# A minibinder interface with the regulatory protein RecX

The target was the regulatory protein RecX from Candidatus Roizmanbacteria, possibly a single domain of it, and the starting design was a 65-residue minibinder. All structures and binding outcomes described here came from computational prediction rather than measurement.

Target sequence: MDNNTNVDSSRQLSQLFNYACFYLKFRLRSKKEVIDYLKKRTKDWNDSTSLIDETIKHLEEIGLIDESKFIDWLVHSRTSVKSKGERAIRIELQKFGVESDLIDQYFSQNPVDDEALALRLLSKSWRRFSNLPEKIRFQKAINFLLRRGYSFSRAKEAYNQVKENEQ

Starting design: VDFEGLSDDEVLEYMRRMAAEVKEAWRRMEAQGPYAWYRAGLASGMSESEAREDLEDLLPDDDDE

Modelled complex:
């Protein structure tokens, strides 16, 4: 007897919905994250694609999947908690499967103040660099900001301002 | 809850109630901070490695050292 012929699709849909709700209780998730999670939980199923698609539609209808809310949550988390600049956040959103047009729309309406964030981050971390010879200090401080998604021009502006503030 | 034997209206009502519970969980965990998130995940049966990944996503990077 084939296990797939004995499984009720109504039961499978309730399982998928409950899996998704469990996963979603811990934070907002992107649509791609939820799809990938449900694929992982159903890897032993014969064919789960249409059931997953139906489950995703239900989650969207009731507001548990909302890409715009996910973007807003991620951007606030990354700027306030991880001190990341807009470029790094855009790359991360793309990895979460967020459409480029929706990313562009969000930042056109909610620009990140990369100048203020870079300055705040470097000021907080300045003691790591302040005792180094100036050429090495500049190189390390700039690379520190570049790794967090700030442009070279923003990193240079922050460096000069923190250096001037110490004078 | 199993959808078997439920009407379409009963399934929708169940889904709406679960959505409200999930959204309340988001509000509560956001207010209590990332370590409460981690503890709630472990208590709900999330593996330690999955809960740690979610926790690290919510914490500042250690590059400030």
């Amino acid at each position: 007897m084939d296990n797939n012929t004995n499984v009720d699709s109504s039961r499978q849909l309730s399982q998928l919905f409950n899996y998704a709700c469990f996963y979603l209780k811990f934070r907002l998730r992107s649509k791609k994250e939820v799809i990938d999670y449900l694929k992982k939980r159903t890897k032993d199923w014969n064919d789960s694609t249409s059931l997953i698609d139906e489950t995703i539609k239900h989650l969207e209808e009731i507001g548990l999947i909302d890409e715009s809310k996910f973007i807003d949550w991620l951007v606030h988390s990354r700027t306030s908690v991880k001190s990341k600049g807009e470029r790094a956040i855009r790359i991360e959103l793309q990895k979460f499967g967020v459409e480029s047009d929706l990313i562009d729309q969000y930042f056109s309406q909610n620009p990140v103040d990369d100048e203020a964030l870079a300055l705040r981050l470097l000021s907080k971390s300045w003691r790591r660099f302040s005792n180094l010879p100036e050429k090495i200090r500049f190189q390390k401080a700039i690379n520190f900001l570049l790794r967090r998604g700030y442009s070279f021009s923003r990193a240079k502006e922050a460096y000069n301002q923190v250096k001037e503030n110490e004078q | 809850v199993d959808f078997e034997g439920l009407s379409d209206d009963e399934v929708l009502e169940y889904m709406r109630r679960m959505a409200a519970e999930v959204k309340e969980a988001w509000r509560r965990m956001e207010a209590q901070g990332p370590y409460a998130w981690y503890r709630a995940g472990l208590a709900s049966g999330m593996s330690e490695s999955e809960a740690r990944e979610d926790l690290e996503d919510l914490l500042p990077d250690d590059d400030d050292e």

The binder's N-terminal loop and helix 1 lay along a largely hydrophobic target surface that included Phe17, Cys21, Ile62 and Leu64. Helix 2 covered target Phe22 and Phe26, while the acidic helix 3 and C-terminal tail faced lysines and arginines. A script chose the substitutions, and each mutant was compared with the parent, the best design up to that point.

## The terminal loops and adjoining helices

The F3L/M18R mutant ranked worse than the starting design. Binder Phe3 had rested against target Ser10, Leu13, Ser14 and Phe17, whereas the smaller leucine reached only Ser14. In helix 1, Arg18 kept the methionine's packing on target Phe17 and Cys21 and added a hydrogen bond to Asn18. Neither substitution could be blamed individually.

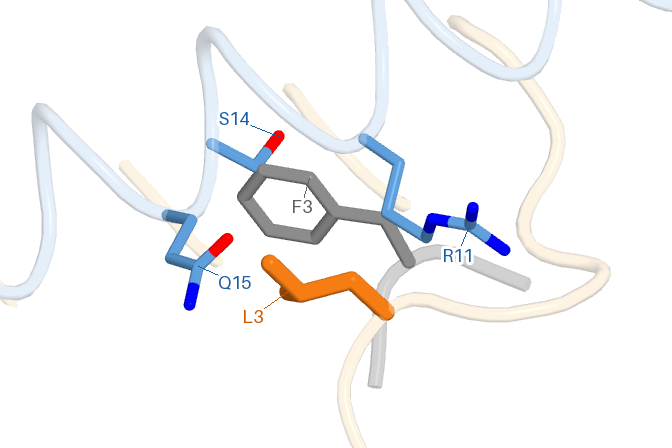
F3L beside target Arg11, Ser14 and Gln15, with the old binder laid onto the new pose, the old side chain in gray, the new one in orange and target residues in blue. In every panel, a dashed line is a polar contact in that particular model; only those that persist from model to model count as bonds in the text.

W37T, A40E and D63E together ranked better, and this mutant became the parent. In helix 2, threonine gave up the tryptophan's packing and backbone hydrogen bond with target Phe26, which position 40 only grazed before and after. In the tail, Glu63 lost the aspartate's links to target Arg128 and Arg148. These losses did not explain the gain, although added negative charge may have suited the basic target surface.

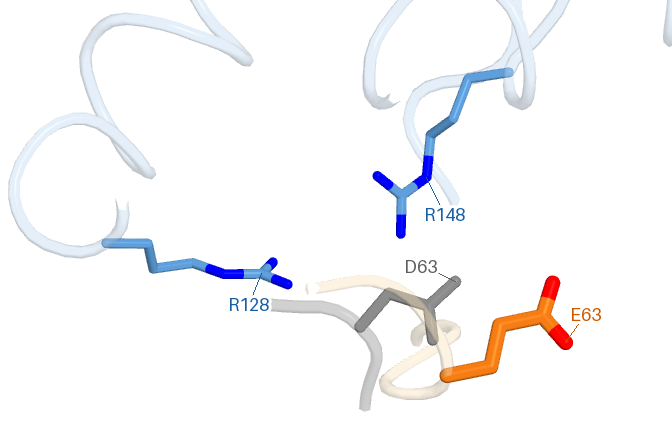
D63E with target Arg128 and Arg148.

Combining F3H, A19P and L59K gave a mutant that ranked far worse. Binder His3 left target Leu13 and Phe17 for polar contacts around Ser14 and Gln15, and Lys59 retained a backbone hydrogen bond to target Lys82. Pro19 still met target Ile62 and Leu64, and now Phe17, but proline lacks the amide hydrogen a helix needs and may have distorted helix 1.

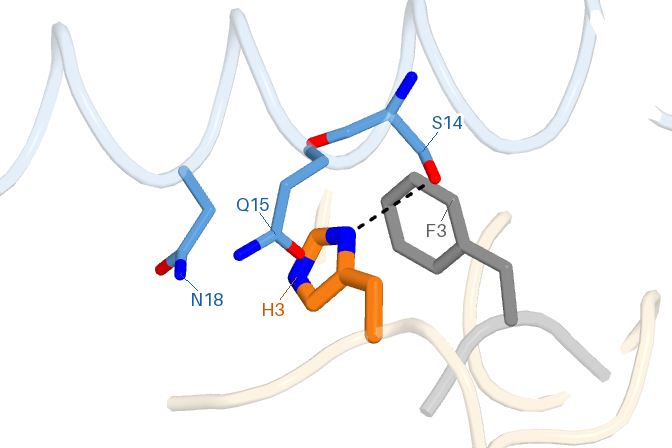
F3H near target Ser14, Gln15 and Asn18, with the old binder laid onto the new pose.

## Helix 1 and the acidic helix 3

The A25L/D54N mutant ranked worse. Binder Leu25 lay against target Lys25, as the alanine had. In helix 3, Asp54 had formed salt bridges with target Arg27 and Arg29, and the neutral asparagine lost them, a plausible cost at so basic a site.

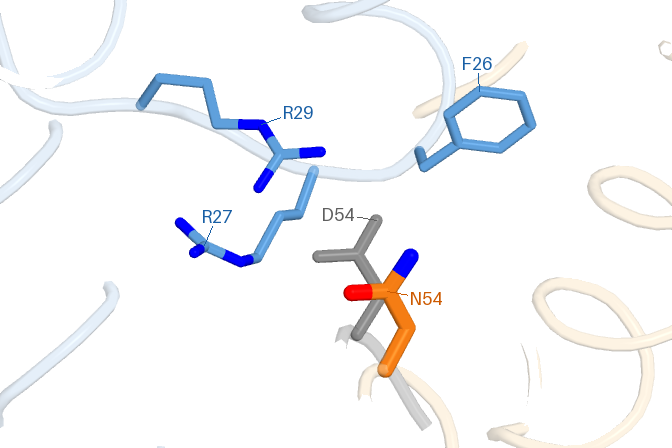
D54N with target Phe26, Arg27 and Arg29.

With A19E and V22A, the design ranked far worse. The pose shifted, and binder Ala22 kept target Cys21 and Leu64 but no longer reached Leu24 or Lys25. Binder Glu19 traded target Leu64 for Phe17, placing a carboxylate among nonpolar side chains. Both the buried charge and the thinner packing could have contributed.

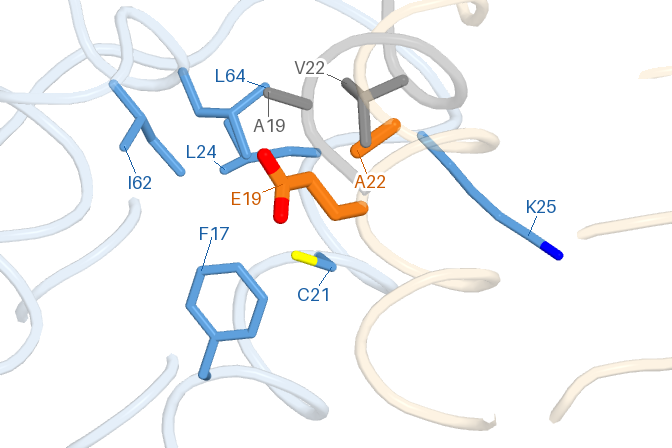
V22A and A19E among target Phe17, Cys21, Leu24, Lys25, Ile62 and Leu64.

D2L with M29R ranked about level with the parent, which was retained. Binder Asp2 had only brushed the target, and leucine made no lasting contact. Binder Arg29 preserved the methionine's packing on target Phe26, hydrogen-bonded to its backbone and reached Arg27, without net benefit.

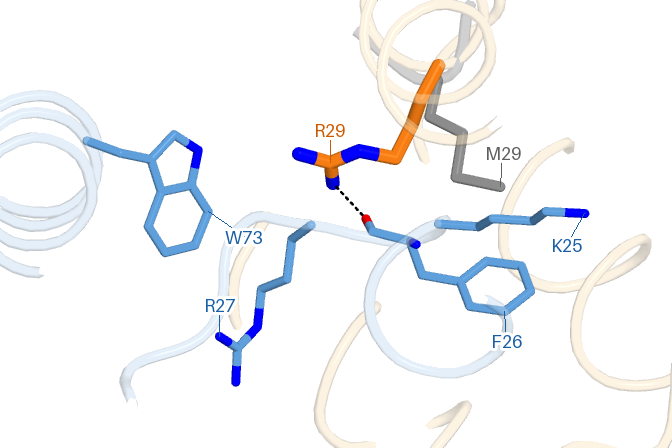
M29R with target Lys25, Phe26, Arg27 and Trp73.

The D54E/P60E pair ranked worse. Binder Glu54 maintained the salt bridges to target Arg27 and Arg29 and also touched Phe26. In the tail, Glu60 stayed on target Val81 and paired with Lys124. These contacts offered no clear explanation, though the longer acid or the loss of proline's rigidity may have unsettled the region.

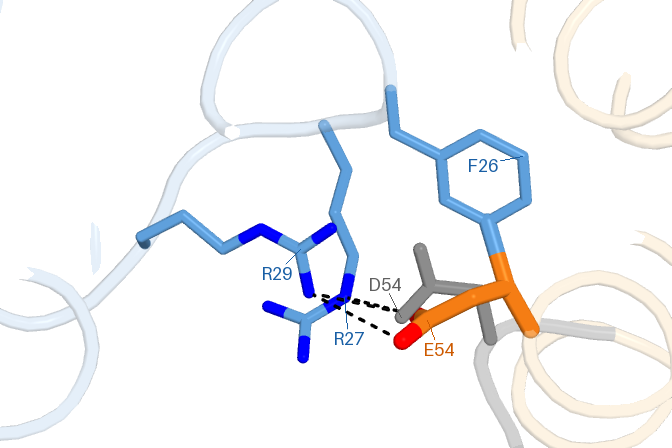
D54E with target Phe26, Arg27 and Arg29.

## The N-terminal loop, helix 1 and peripheral charges

F3D, M18E and E50A together left the ranking about unchanged and were not kept. Binder Asp3 lost the phenylalanine's contacts, Glu18 touched target Phe17 but not Cys21, and Ala50 in helix 3 gave up a salt bridge to target Lys40. Unless the effects offset one another, neither the ring at position 3 nor that salt bridge was essential.

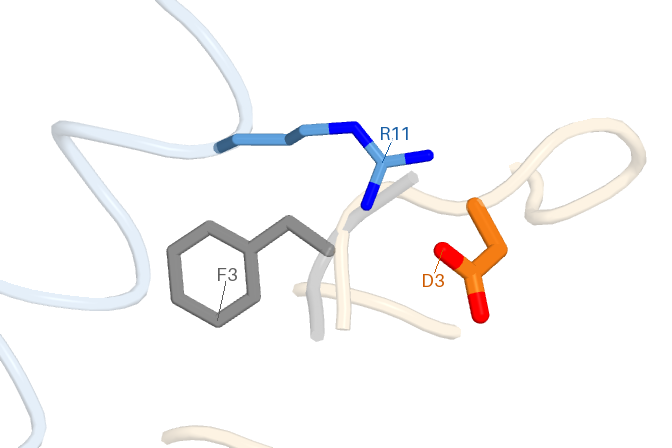
F3D near target Arg11, with the old binder laid onto the new pose.

A mutant carrying A19P and D57P ranked worse. Binder Pro19 exchanged target Leu64 for Phe17. Pro57 hydrogen-bonded through the backbone to target Ser77 and Arg78 but lacked the aspartate's salt bridges to Arg27 and Arg78. Lost charge pairing and prolines within helices were both plausible causes.

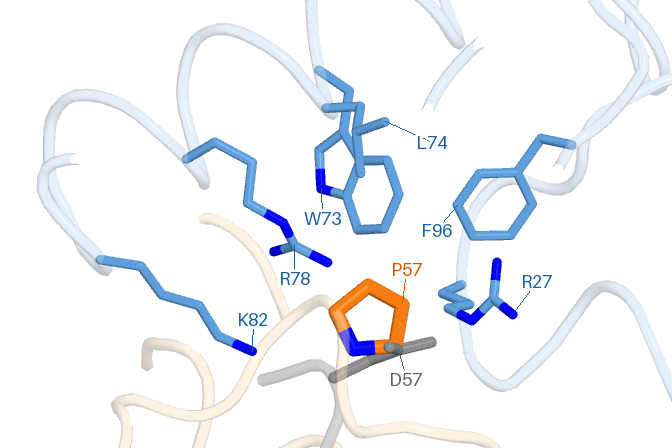
D57P with target Arg27, Trp73, Leu74, Arg78, Lys82 and Phe96.

The combination of M18I, A19V and D61S ranked worse. The pose moved, with binder Ile18 losing target Phe17 and Val19 contacting Phe17 in place of Ile62. In the tail, Ser61 lost the aspartate's salt bridge to target Lys82 and its backbone hydrogen bond to Arg148. Adjacent β-branched side chains may have fitted helix 1 poorly, but their effect was not separated from the lost charge.

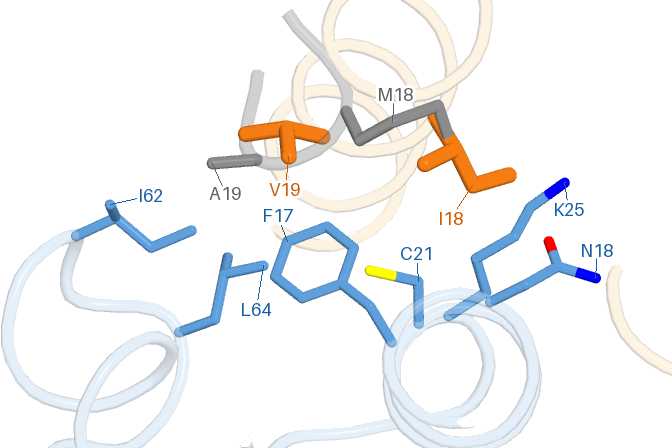
A19V and M18I among target Phe17, Asn18, Cys21, Lys25, Ile62 and Leu64.

E4D paired with G41K ranked worse. Binder Glu4 had contacted target Val7 and Ser10 and formed a salt bridge with Arg11, which the shorter aspartate scarcely reached. Binder Lys41 gained packing on target Phe26, but it also brought positive charge toward a basic region, so either substitution might have been responsible.

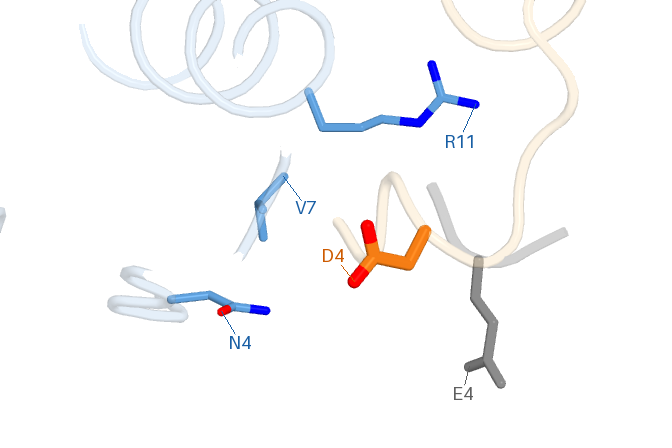
E4D near target Asn4, Val7 and Arg11, with the old binder laid onto the new pose.

For F3N/M46Q, the ranking was about the same, and the parent stood. Binder Asn3 replaced the aromatic packing with a hydrogen bond to target Ser14, again suggesting that the ring was dispensable. Gln46, in the loop after helix 2, stayed on target Phe26 and also met Phe22.

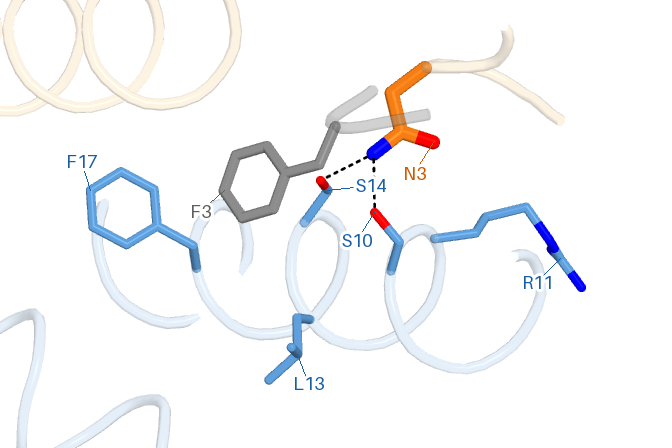
F3N with target Ser10, Arg11, Leu13, Ser14 and Phe17.

## The surface around target Lys25 and its flanks

The V11R/S44Q mutant ranked better and became the parent. Binder position 11 made no persistent target contact as either residue. In helix 2, Ser44 had been marginal in the parent, whereas the longer glutamine packed against target Phe22 and hydrogen-bonded to Lys25. That made S44Q the likelier contributor, although an indirect effect of V11R remained possible.

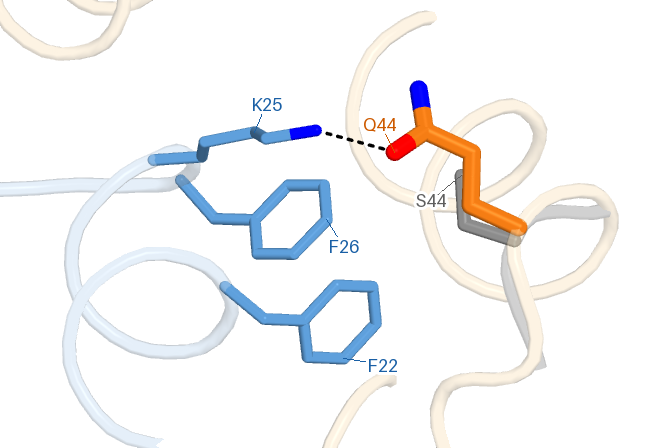
S44Q with target Phe22, Lys25 and Phe26.

Introducing E4I and D54Q produced a design that ranked worse. Binder Ile4 touched target Arg11 without the glutamate's salt bridge, and Gln54 lost the pairing with target Arg27 and Arg29. Removing acids from arginine-facing sites probably reduced charge complementarity.

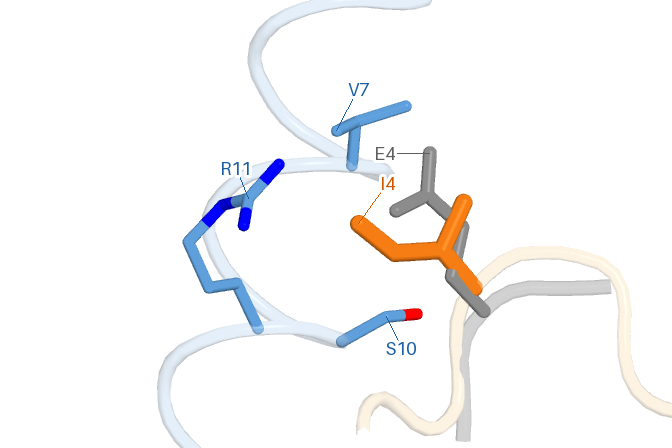
E4I with target Val7, Ser10 and Arg11.

M18R with A19M ranked better, and both were carried forward. Binder Arg18 again kept the packing on target Phe17 and Cys21 while hydrogen-bonding to Asn18. Binder Met19 retained the alanine's partners, target Ile62 and Leu64, and its flexible, helix-compatible side chain may have filled that site more fully. Because M18R had also appeared in a mutant that ranked worse, on a different parent, it could not be credited alone.

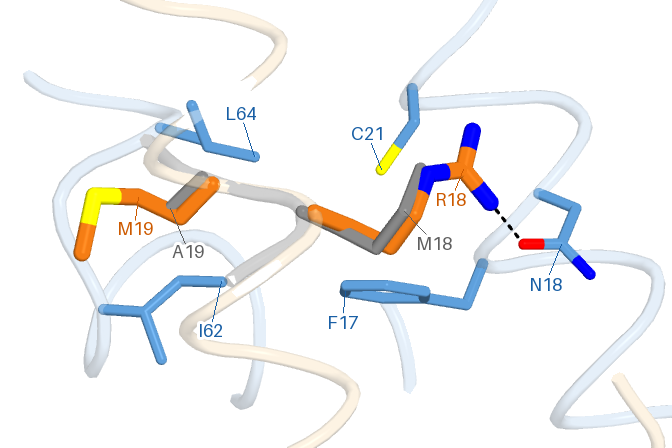
M18R and A19M among target Phe17, Asn18, Cys21, Ile62 and Leu64.

The W26M/E50I mutant ranked about equal to the parent and was set aside. Binder Trp26 had spanned target Leu24, Lys25, Arg27, Leu28 and Leu64. Methionine kept only the packing on Arg27 and Leu28, with a main-chain hydrogen bond to Lys25. Binder Ile50 stayed on target Tyr37 without the Lys40 salt bridge, which again appeared expendable.

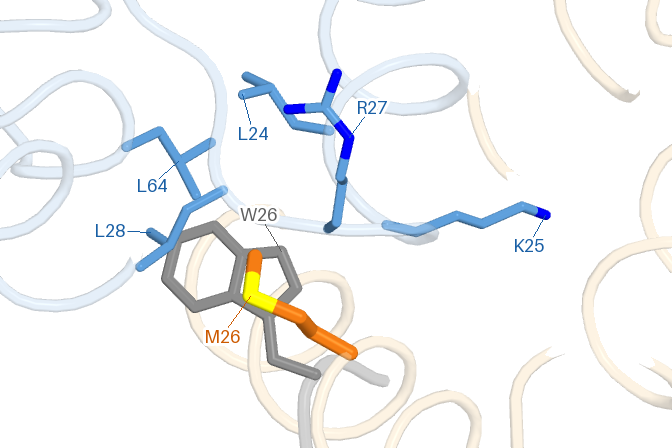
W26M with target Leu24, Lys25, Arg27, Leu28 and Leu64.

## The complete interface

The best design carried V11R, M18R, A19M, W37T, A40E, S44Q and D63E. It ranked far better than the start, and its interface was predicted with confidence. In this complex, binder Glu63 formed a salt bridge with target Arg128.

Final design: VDFEGLSDDERLEYMRRRMAEVKEAWRRMEAQGPYATYREGLAQGMSESEAREDLEDLLPDDEDE

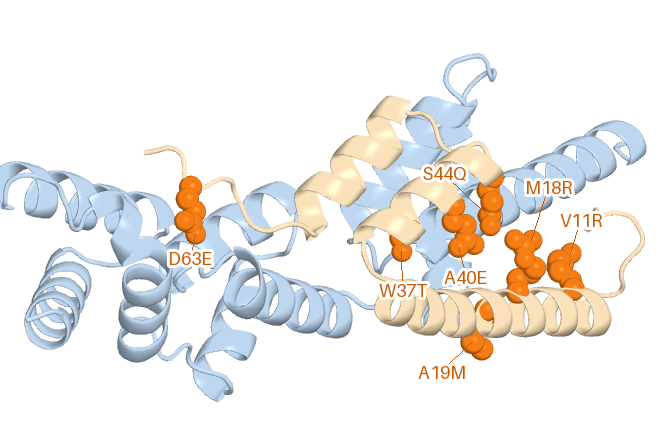
The whole final complex, with the target in pale blue, the binder in pale orange and side chains that differ from the start as orange spheres.

Because substitutions were always combined, preferences at single positions remained inferences. The predictions favored a helix 1 that covered target Phe17, Cys21, Leu24, Ile62 and Leu64, using binder Tyr14, Met15, Met19 and Val22, with Arg18 supplying both an aliphatic stem and a hydrogen bond. They also favored glutamine at binder position 44, long and polar enough to engage target Phe22 and Lys25.

Around this core, the models preferred acids facing the target's basic residues: binder Glu4 at Arg11, Asp54 at Arg27 and Arg29, Asp57 at Arg27 and Arg78, and Asp61 at Lys82. Binder positions 3, 26, 29, 46 and 50 appeared more tolerant. The predictions argued against proline, glutamate or valine at position 19, shrinking Val22, and neutralizing those acids or changing the length of Glu4 or Asp54.